Biochemist: The target is an HdeA/HdeB family protein from Pontixanthobacter: MLNTFKYLPLVVAAAFAVPAAAQSDEEIYEGGVNCGALHSYISGALQDADEQAAGQAFESATRFFMLALVRNEETAENDMQKIVDSLIERIEGMESDTEIEEFIAAGIKRCEAFRESVAEEYDAIEFEDEAQEEPQAEE

The starting minibinder is: MSALEEFMKFLEENSEMSEEMRKEALKQAKSINKEEDPKLKKRLFRILKAQYKIARRAFKETKKRRKK

In silico complex, binder last:
Amino acid sequence: MLNTFKYLPLVVAAAFAVPAAAQSDEEIYEGGVNCGALHSYISGALQDADEQAAGQAFESATRFFMLALVRNEETAENDMQKIVDSLIERIEGMESDTEIEEFIAAGIKRCEAFRESVAEEYDAIEFEDEAQEEPQAEE
Amino acid sequence: MSALEEFMKFLEENSEMSEEMRKEALKQAKSINKEEDPKLKKRLFRILKAQYKIARRAFKETKKRRKK
């Protein structure tokens, strides 16, 4: 087990006092657009191989974009497109499927760490079906 | 034409994407359609459309690499 005691007291104190102070709005915006773009790409790349995983990636992308959009509505779409263009260019420059898979896996791992750092806000995003009735307790 | 109807037409024009992907995109579009702020709703639909276009680009790139 890793002993990271010097990190634990400082991080816990900051997160405990003001959870949103663990990351700035600028950092959350950047994580949102980058991870949203990556998961949008993954959803399309997985479409024929695993339809359920593709759908899950598409939903995850929307959650990440919501985090960014809340912080800056005006730049999110443009930044999204720039990141995707860069992502596709990087992948096109790779010669082997192994290299691509490692690149994607590393990106996913970074996005998982980011998601955990904003889990309260990320998990609060809900997609409700229009056919679903509102519970009486929520009237 | 409403924003939801416009998005549904966009999905129809992109029938090459899987049924599960279109179903998920439509589910999210219906949830966005419940948004009462018309400016926010419009921006959310733009983001969803852009997101779907990204997935479409990735799908085409993946098929292109397989053909090689």

Structural biologist: Every structure and outcome here is a computed prediction, with no binding measured.

Biochemist: In the first trial, does Gln28Ile help or harm the binder?

Structural biologist: It helps predicted binding, so this design becomes the incumbent. Gln28, in the binder's second helix, lies against target Phe58, Thr62 and Phe127. Isoleucine gives up a hydrogen bond to Thr62 but keeps those neighbours and adds target Glu59. A hydrophobic side chain probably suits this aromatic patch better.

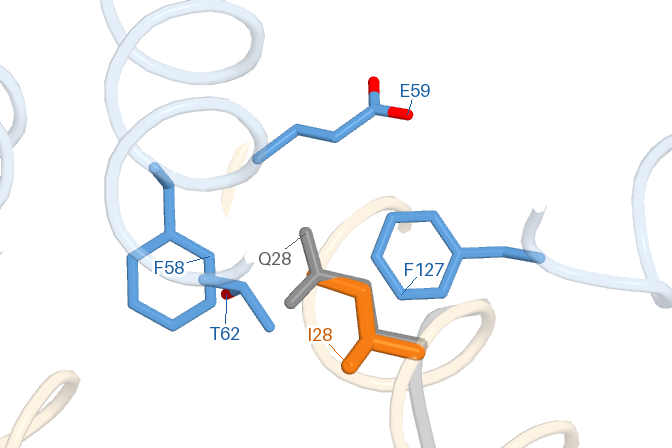
Gln28Ile beside target Phe58, Glu59, Thr62 and Phe127, with the old side chain gray, the new one orange and target residues blue. In every panel, a dashed line is a polar contact in that particular model; the text follows the consensus of the predictions, so the two can differ.

Biochemist: Ala58Tyr: good idea or bad idea?

Structural biologist: Bad idea; predicted binding drops sharply, and the incumbent stays. Ala58, in the binder's third helix, rests against target Tyr41 and Gly44. Tyrosine loses Gly44 and reaches target Ser40, Val84 and Ile88, hydrogen-bonding to Val84's backbone. Despite those contacts, the ring is probably too bulky where the helices approach closely.

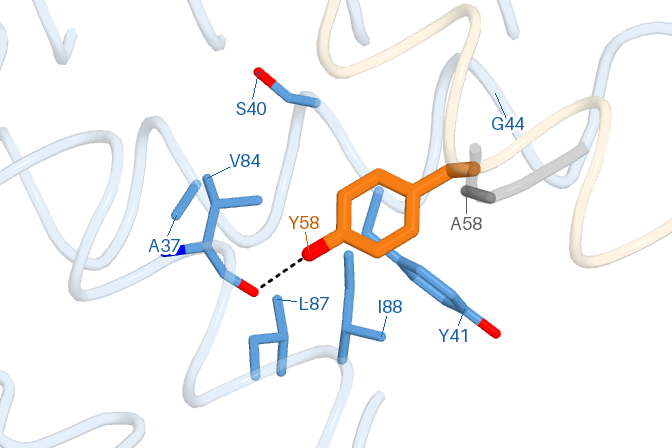
Ala58Tyr with target Ser40, Tyr41, Gly44, Val84 and Ile88.

Biochemist: What's the effect of Arg46Glu/Arg57Lys?

Structural biologist: Neutral, as predicted, so neither is kept. In the third helix, Glu46 turns a salt bridge with target Glu77 into a like-charge encounter, while Lys57 preserves arginine's bridge to target Asp85 and contact with Ile88. The Glu77 bridge seems dispensable.

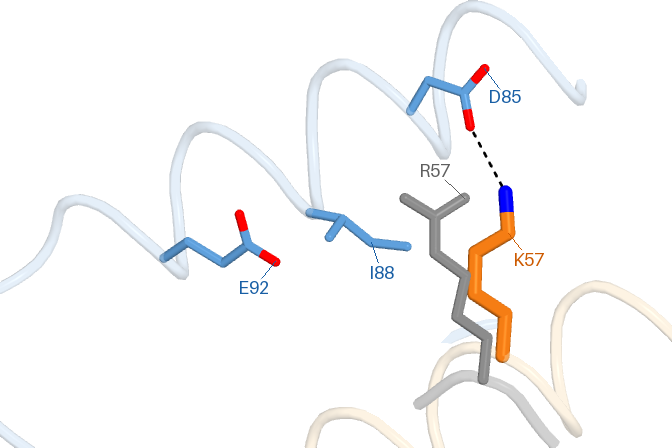
Arg57Lys near target Asp85, Ile88 and Glu92.

Biochemist: Would ordering Lys27Tyr give me a better binder?

Structural biologist: No, an equivalent one is expected, so the incumbent stands. Lys27, in the second helix, pairs with target Glu59 and touches the target's acidic tail. Tyrosine loses that salt bridge but hydrogen-bonds to the backbone of target Phe127, perhaps an even trade.

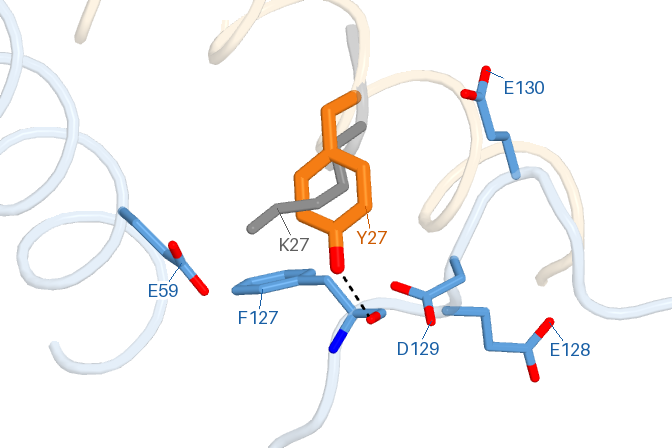
Lys27Tyr with target Glu59, Phe127, Glu128 and Asp129.

Biochemist: Tell me plainly whether Glu19Gln/Lys23Leu helps or harms.

Structural biologist: Neither, in the prediction, and both are dropped. These second-helix positions make no lasting contact with the target before or after, which likely explains the indifference.

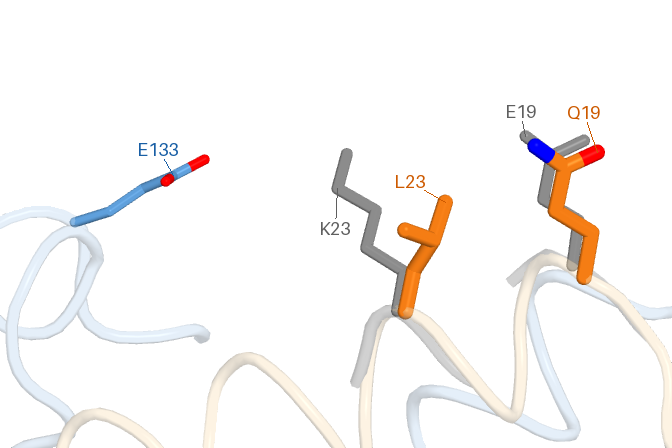
Glu19Gln/Lys23Leu shown with target Glu133.

Biochemist: Is Arg46Lys/Phe59Ala a good idea?

Structural biologist: Neither good nor bad; modelled binding holds steady, as does the incumbent. Lys46 still touches target Glu77, without the salt bridge. Further along the third helix, Ala59 keeps phenylalanine's contacts with target Gly44 and Gln47 but loses Asp48. The ring may add little against such a polar surface.

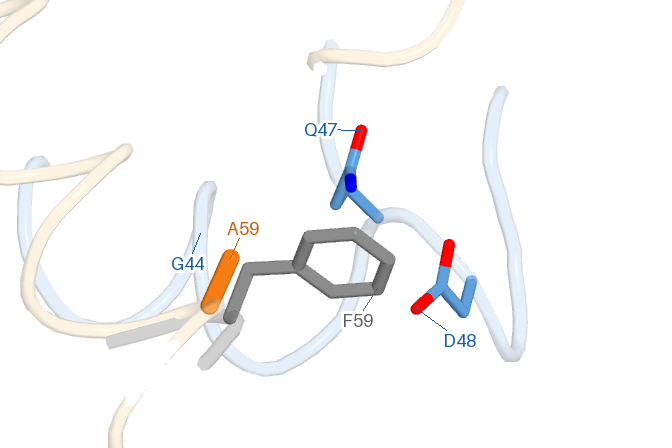
Phe59Ala facing target Gly44, Gln47 and Asp48.

Biochemist: And the effect of Lys27His/Arg43Pro?

Structural biologist: Neutral, by prediction, so we keep neither. His27 exchanges the bridge to target Glu59 for hydrogen bonds to the target's backbone at Phe127 and Asp129. Pro43 loses arginine's hydrogen bond to target Glu73 but touches both it and Leu69. Proline may be tolerated because it sits early in the third helix.

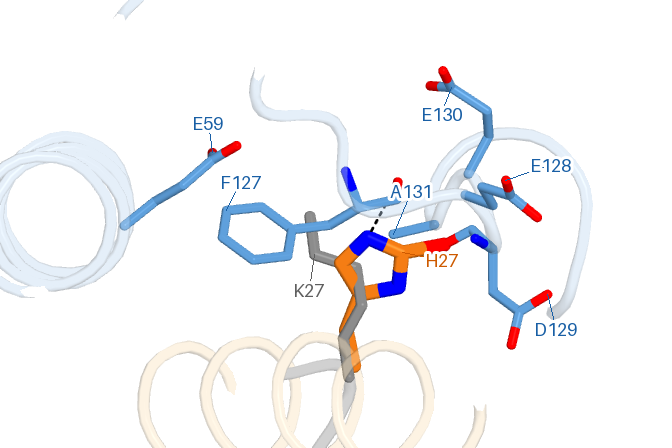
Lys27His near target Glu59, Phe127, Glu128 and Asp129.

Biochemist: If I order Lys23Met/Glu61Arg, do I get a better binder?

Structural biologist: No, a comparable one is predicted, and the incumbent remains. Position 23 still has no persistent target contact. In the third helix, Arg61 replaces a like-charge approach to target Glu92 with a salt bridge. That sounds attractive, but exposed ion pairs often yield little because water competes for both charges.

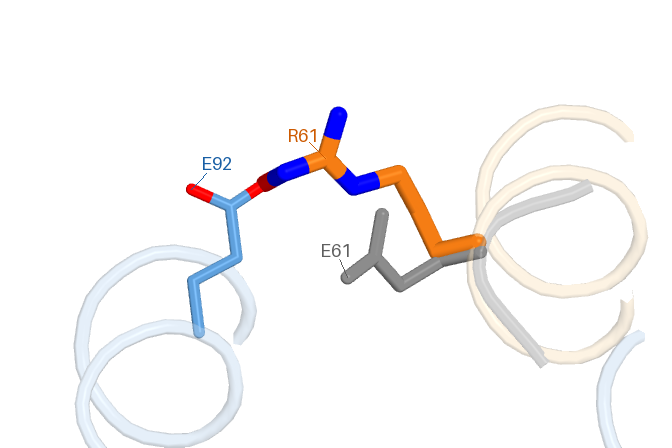
Glu61Arg beside target Glu92.

Biochemist: Does Gln51Phe help or harm?

Structural biologist: It harms predicted binding severely and is discarded. Gln51, midway along the third helix, nestles among target Phe58, Ala61, Thr62 and Phe65, hydrogen-bonding to Thr62 and the backbone of Phe58. Phenylalanine reaches target Met80 but loses Ala61 and those bonds. I infer that this site needs a slim side chain with a polar tip, despite its aromatic surroundings.

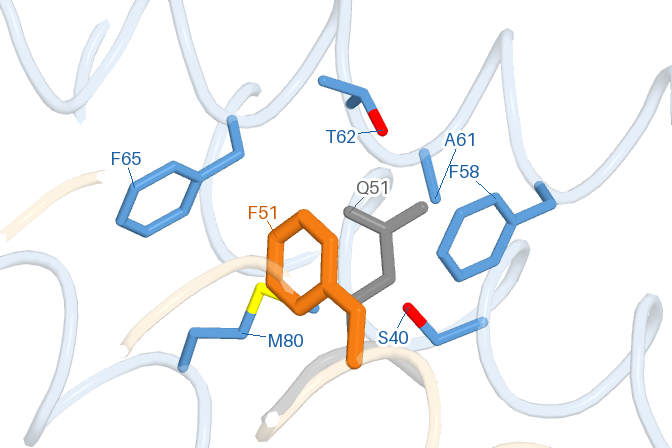
Gln51Phe among target Phe58, Ala61, Thr62, Phe65 and Met80.

Biochemist: Ala55Leu/Lys63His: good idea or bad?

Structural biologist: Bad; computed affinity falls steeply, so the incumbent stays. Ala55, in the third helix, only grazes target Ser40, Ser43 and Gly44, whereas leucine presses on Ser43, Gly44 and Phe58. His63 turns a glancing contact with target Asp48 into a hydrogen bond. Meanwhile, binder Met17 loses its contact with target Gln47, and binder Ser18 loses a hydrogen bond there. Crowding by leucine is plausible, but this trial cannot separate the mutations.

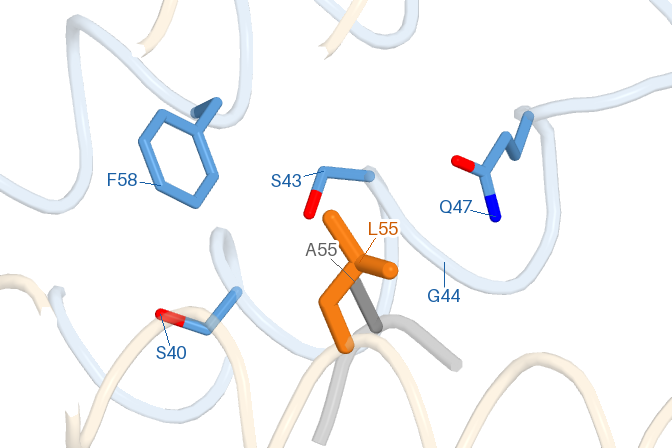
Ala55Leu with target Ser40, Ser43, Gly44, Gln47 and Phe58.

Biochemist: A verdict on the effect of Ser18Thr/Arg46Asp?

Structural biologist: Positive, in the prediction, and both enter the incumbent. In the loop before the second helix, Thr18 retains serine's hydrogen bonds to target Gln47 and now leans on that residue rather than target Glu51. Asp46 replaces the bridge to target Glu77 with a like-charge approach, which hardly explains a gain. Threonine's extra methyl group may improve the fit, though neither mutation appears alone.

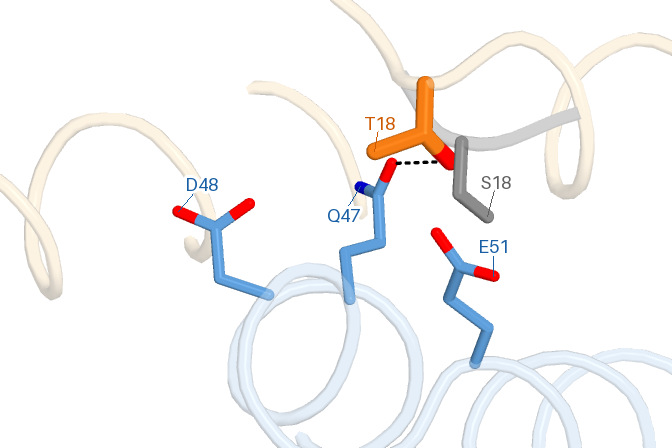
Ser18Thr near target Gln47, Asp48 and Glu51.

Biochemist: Would ordering Lys27Arg/Phe59Ala improve on what I have now?

Structural biologist: No, expect an equivalent binder; neither carries forward. Arg27 preserves the bridge to target Glu59 while losing touch with Asp129. Ala59 again keeps target Gly44 and Gln47 and gives up Asp48. Both positions look permissive.

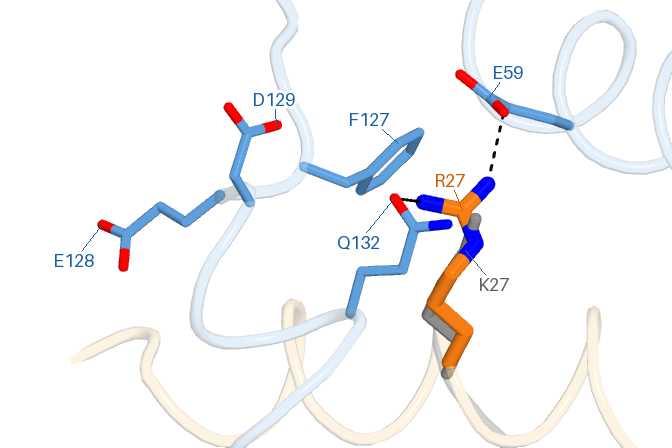
Lys27Arg with target Glu59, Phe127, Glu128 and Asp129.

Biochemist: Plainly, does Ala58Pro help or harm?

Structural biologist: It harms modelled binding greatly, so alanine stays. Proline keeps target Tyr41 and Gly44 and adds Ala45, but elsewhere binder Ala55 loses target Phe58, and binder Arg66 loses its bridge to target Asp48. Lacking a backbone amide hydrogen, proline probably distorts the third helix. Like tyrosine, it seems to spoil a close fit.

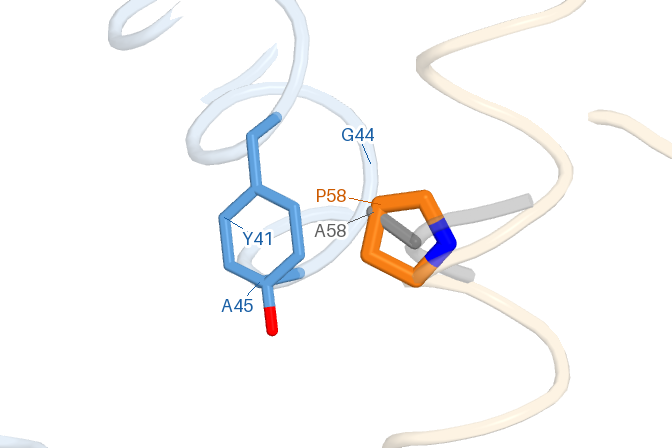
Ala58Pro against target Tyr41, Gly44 and Ala45.

Biochemist: What about Ala50Met/Ile54Thr, good idea or bad?

Structural biologist: Good idea; predicted affinity rises, making this the incumbent. Both sit in the third helix. Alanine only brushes the target, whereas Met50 settles against target Met80 and Gln81. Thr54 keeps isoleucine's contacts with target Ser40 and Val84 and adds Tyr41. Methionine may fill spare room while threonine suits a partly polar spot, but the credit belongs to the pair.

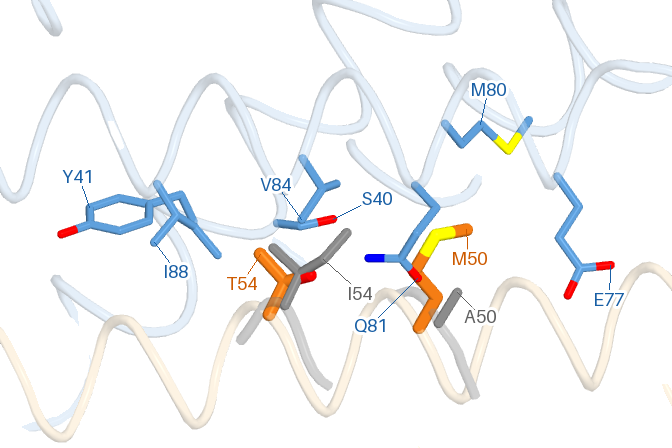
Ala50Met/Ile54Thr with target Ser40, Tyr41, Met80, Gln81 and Val84.

Biochemist: What's the effect of Leu44Arg?

Structural biologist: Neutral, as computed, so leucine stays. Either side chain, early in the third helix, lies against target Met66 and Leu69. Arginine's hydrocarbon stem can presumably stand in for leucine while its charge stays in water.

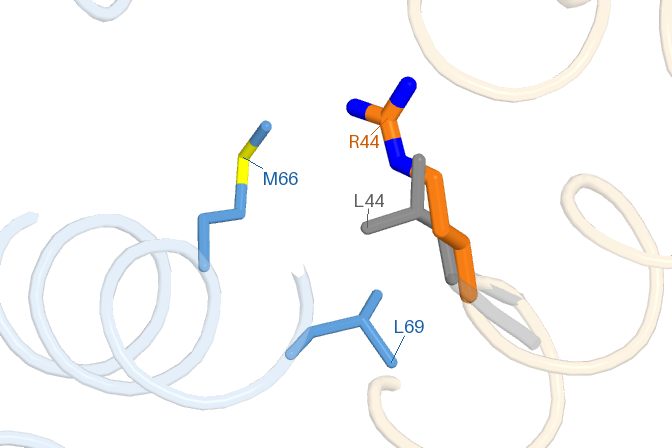
Leu44Arg beside target Met66 and Leu69.

Biochemist: Would an order for Arg43Lys get me a better binder?

Structural biologist: No, the prediction is an equivalent one, leaving the incumbent in place. Lysine keeps the hydrogen bond to target Glu73's backbone but loses the salt bridge to that residue and the contact with target Leu69. Together with the proline result, this suggests that arginine is optional here.

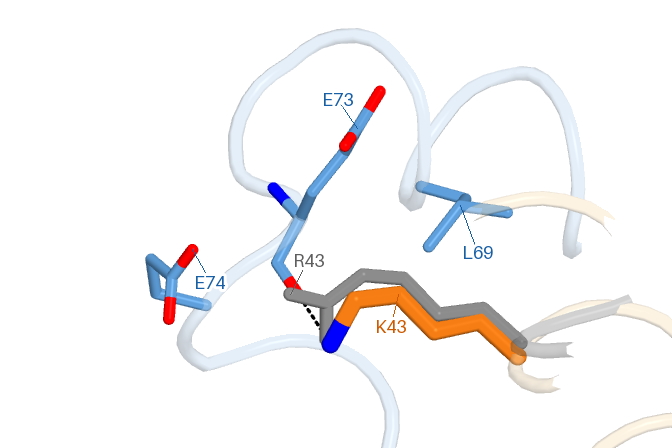
Arg43Lys near target Leu69, Glu73 and Glu74.

Biochemist: Does Met21Glu help or harm?

Structural biologist: It harms predicted binding badly and is rejected. Met21, in the second helix, fits among target Ser43, Gln47, Ala54 and Phe58. Glutamate hydrogen-bonds to Ser43 and Gln47 but abandons Ala54 and Phe58. Those bonds probably cannot repay the lost hydrophobic contact and the cost of burying a charge.

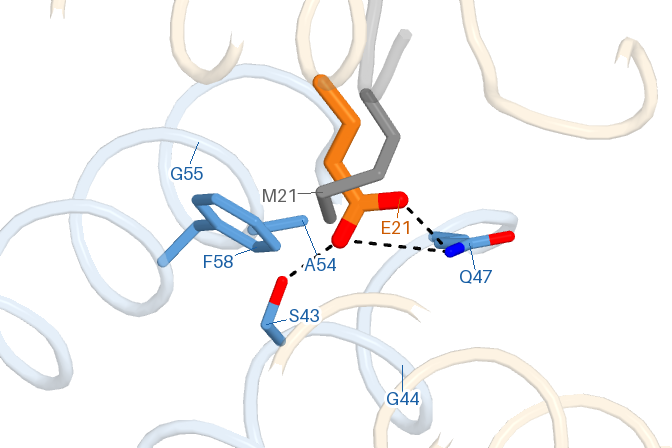
Met21Glu among target Ser43, Gln47, Ala54 and Phe58.

Biochemist: Is Leu48Phe/Ala55Asn a good idea or a bad one?

Structural biologist: A bad one; expected binding drops a long way, and neither is kept. In the third helix, Phe48 contacts target Phe58 as leucine does. Asn55 keeps alanine's contact with that ring, adds target Gly44 and hydrogen-bonds to target Ser43. However, binder Met17 and Thr18 lose their contacts with target Gln47. As with Leu55, extra bulk may displace that loop, although Phe48 could also be responsible.

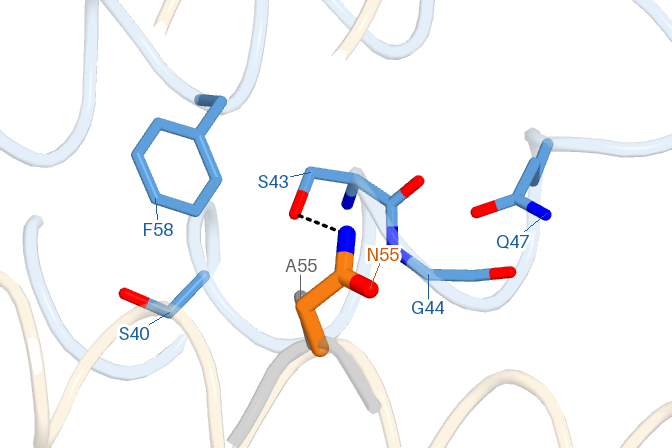
Ala55Asn with target Ser40, Ser43, Gly44, Gln47 and Phe58.

Biochemist: Which design comes out best overall?

Structural biologist: The one carrying Ser18Thr/Gln28Ile/Arg46Asp/Ala50Met/Ile54Thr. It is predicted to bind far better than the start, with a confidently modelled interface.

Its sequence is: MSALEEFMKFLEENSEMTEEMRKEALKIAKSINKEEDPKLKKRLFDILKMQYKTARRAFKETKKRRKK

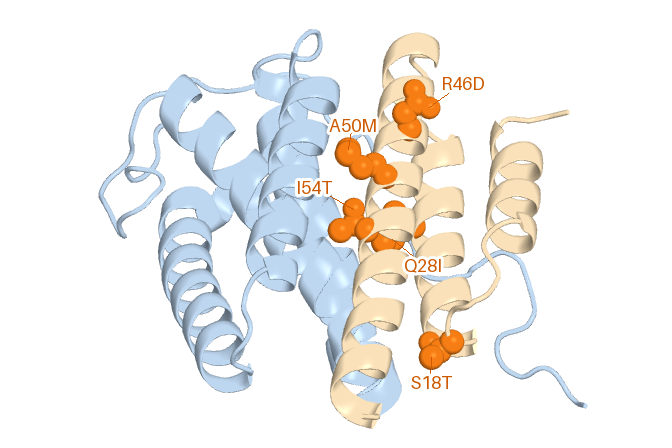
The final complex, target pale blue and binder pale orange, with side chains that differ from the start as orange spheres.

Biochemist: So what does this target want from a binder?

Structural biologist: The predictions favor hydrophobic cover around target Phe58, especially from binder Met21 and Ile28, with Ala25, Leu48 and Tyr52 also touching that ring. Beside them, they favor binder Gln51 hydrogen-bonding to target Thr62 and the Phe58 backbone. Where the third helix passes target Gly44, they favor alanine at binder position 58 and probably 55. They also favor binder Thr18 at target Gln47, Met50 at target Met80 and Thr54 near target Tyr41, although each arrives with another mutation.

Salt bridges around the rim appear to matter little, despite the target's acidity, and binder positions 27, 43, 44, 46, 59 and 61 accept quite different side chains. The predictions argue against a negative charge at binder position 21, an aromatic ring at 51, bulk or proline at 58 and, less certainly, anything larger at 55. At those positions, new contacts do not appear to make up for a poor fit.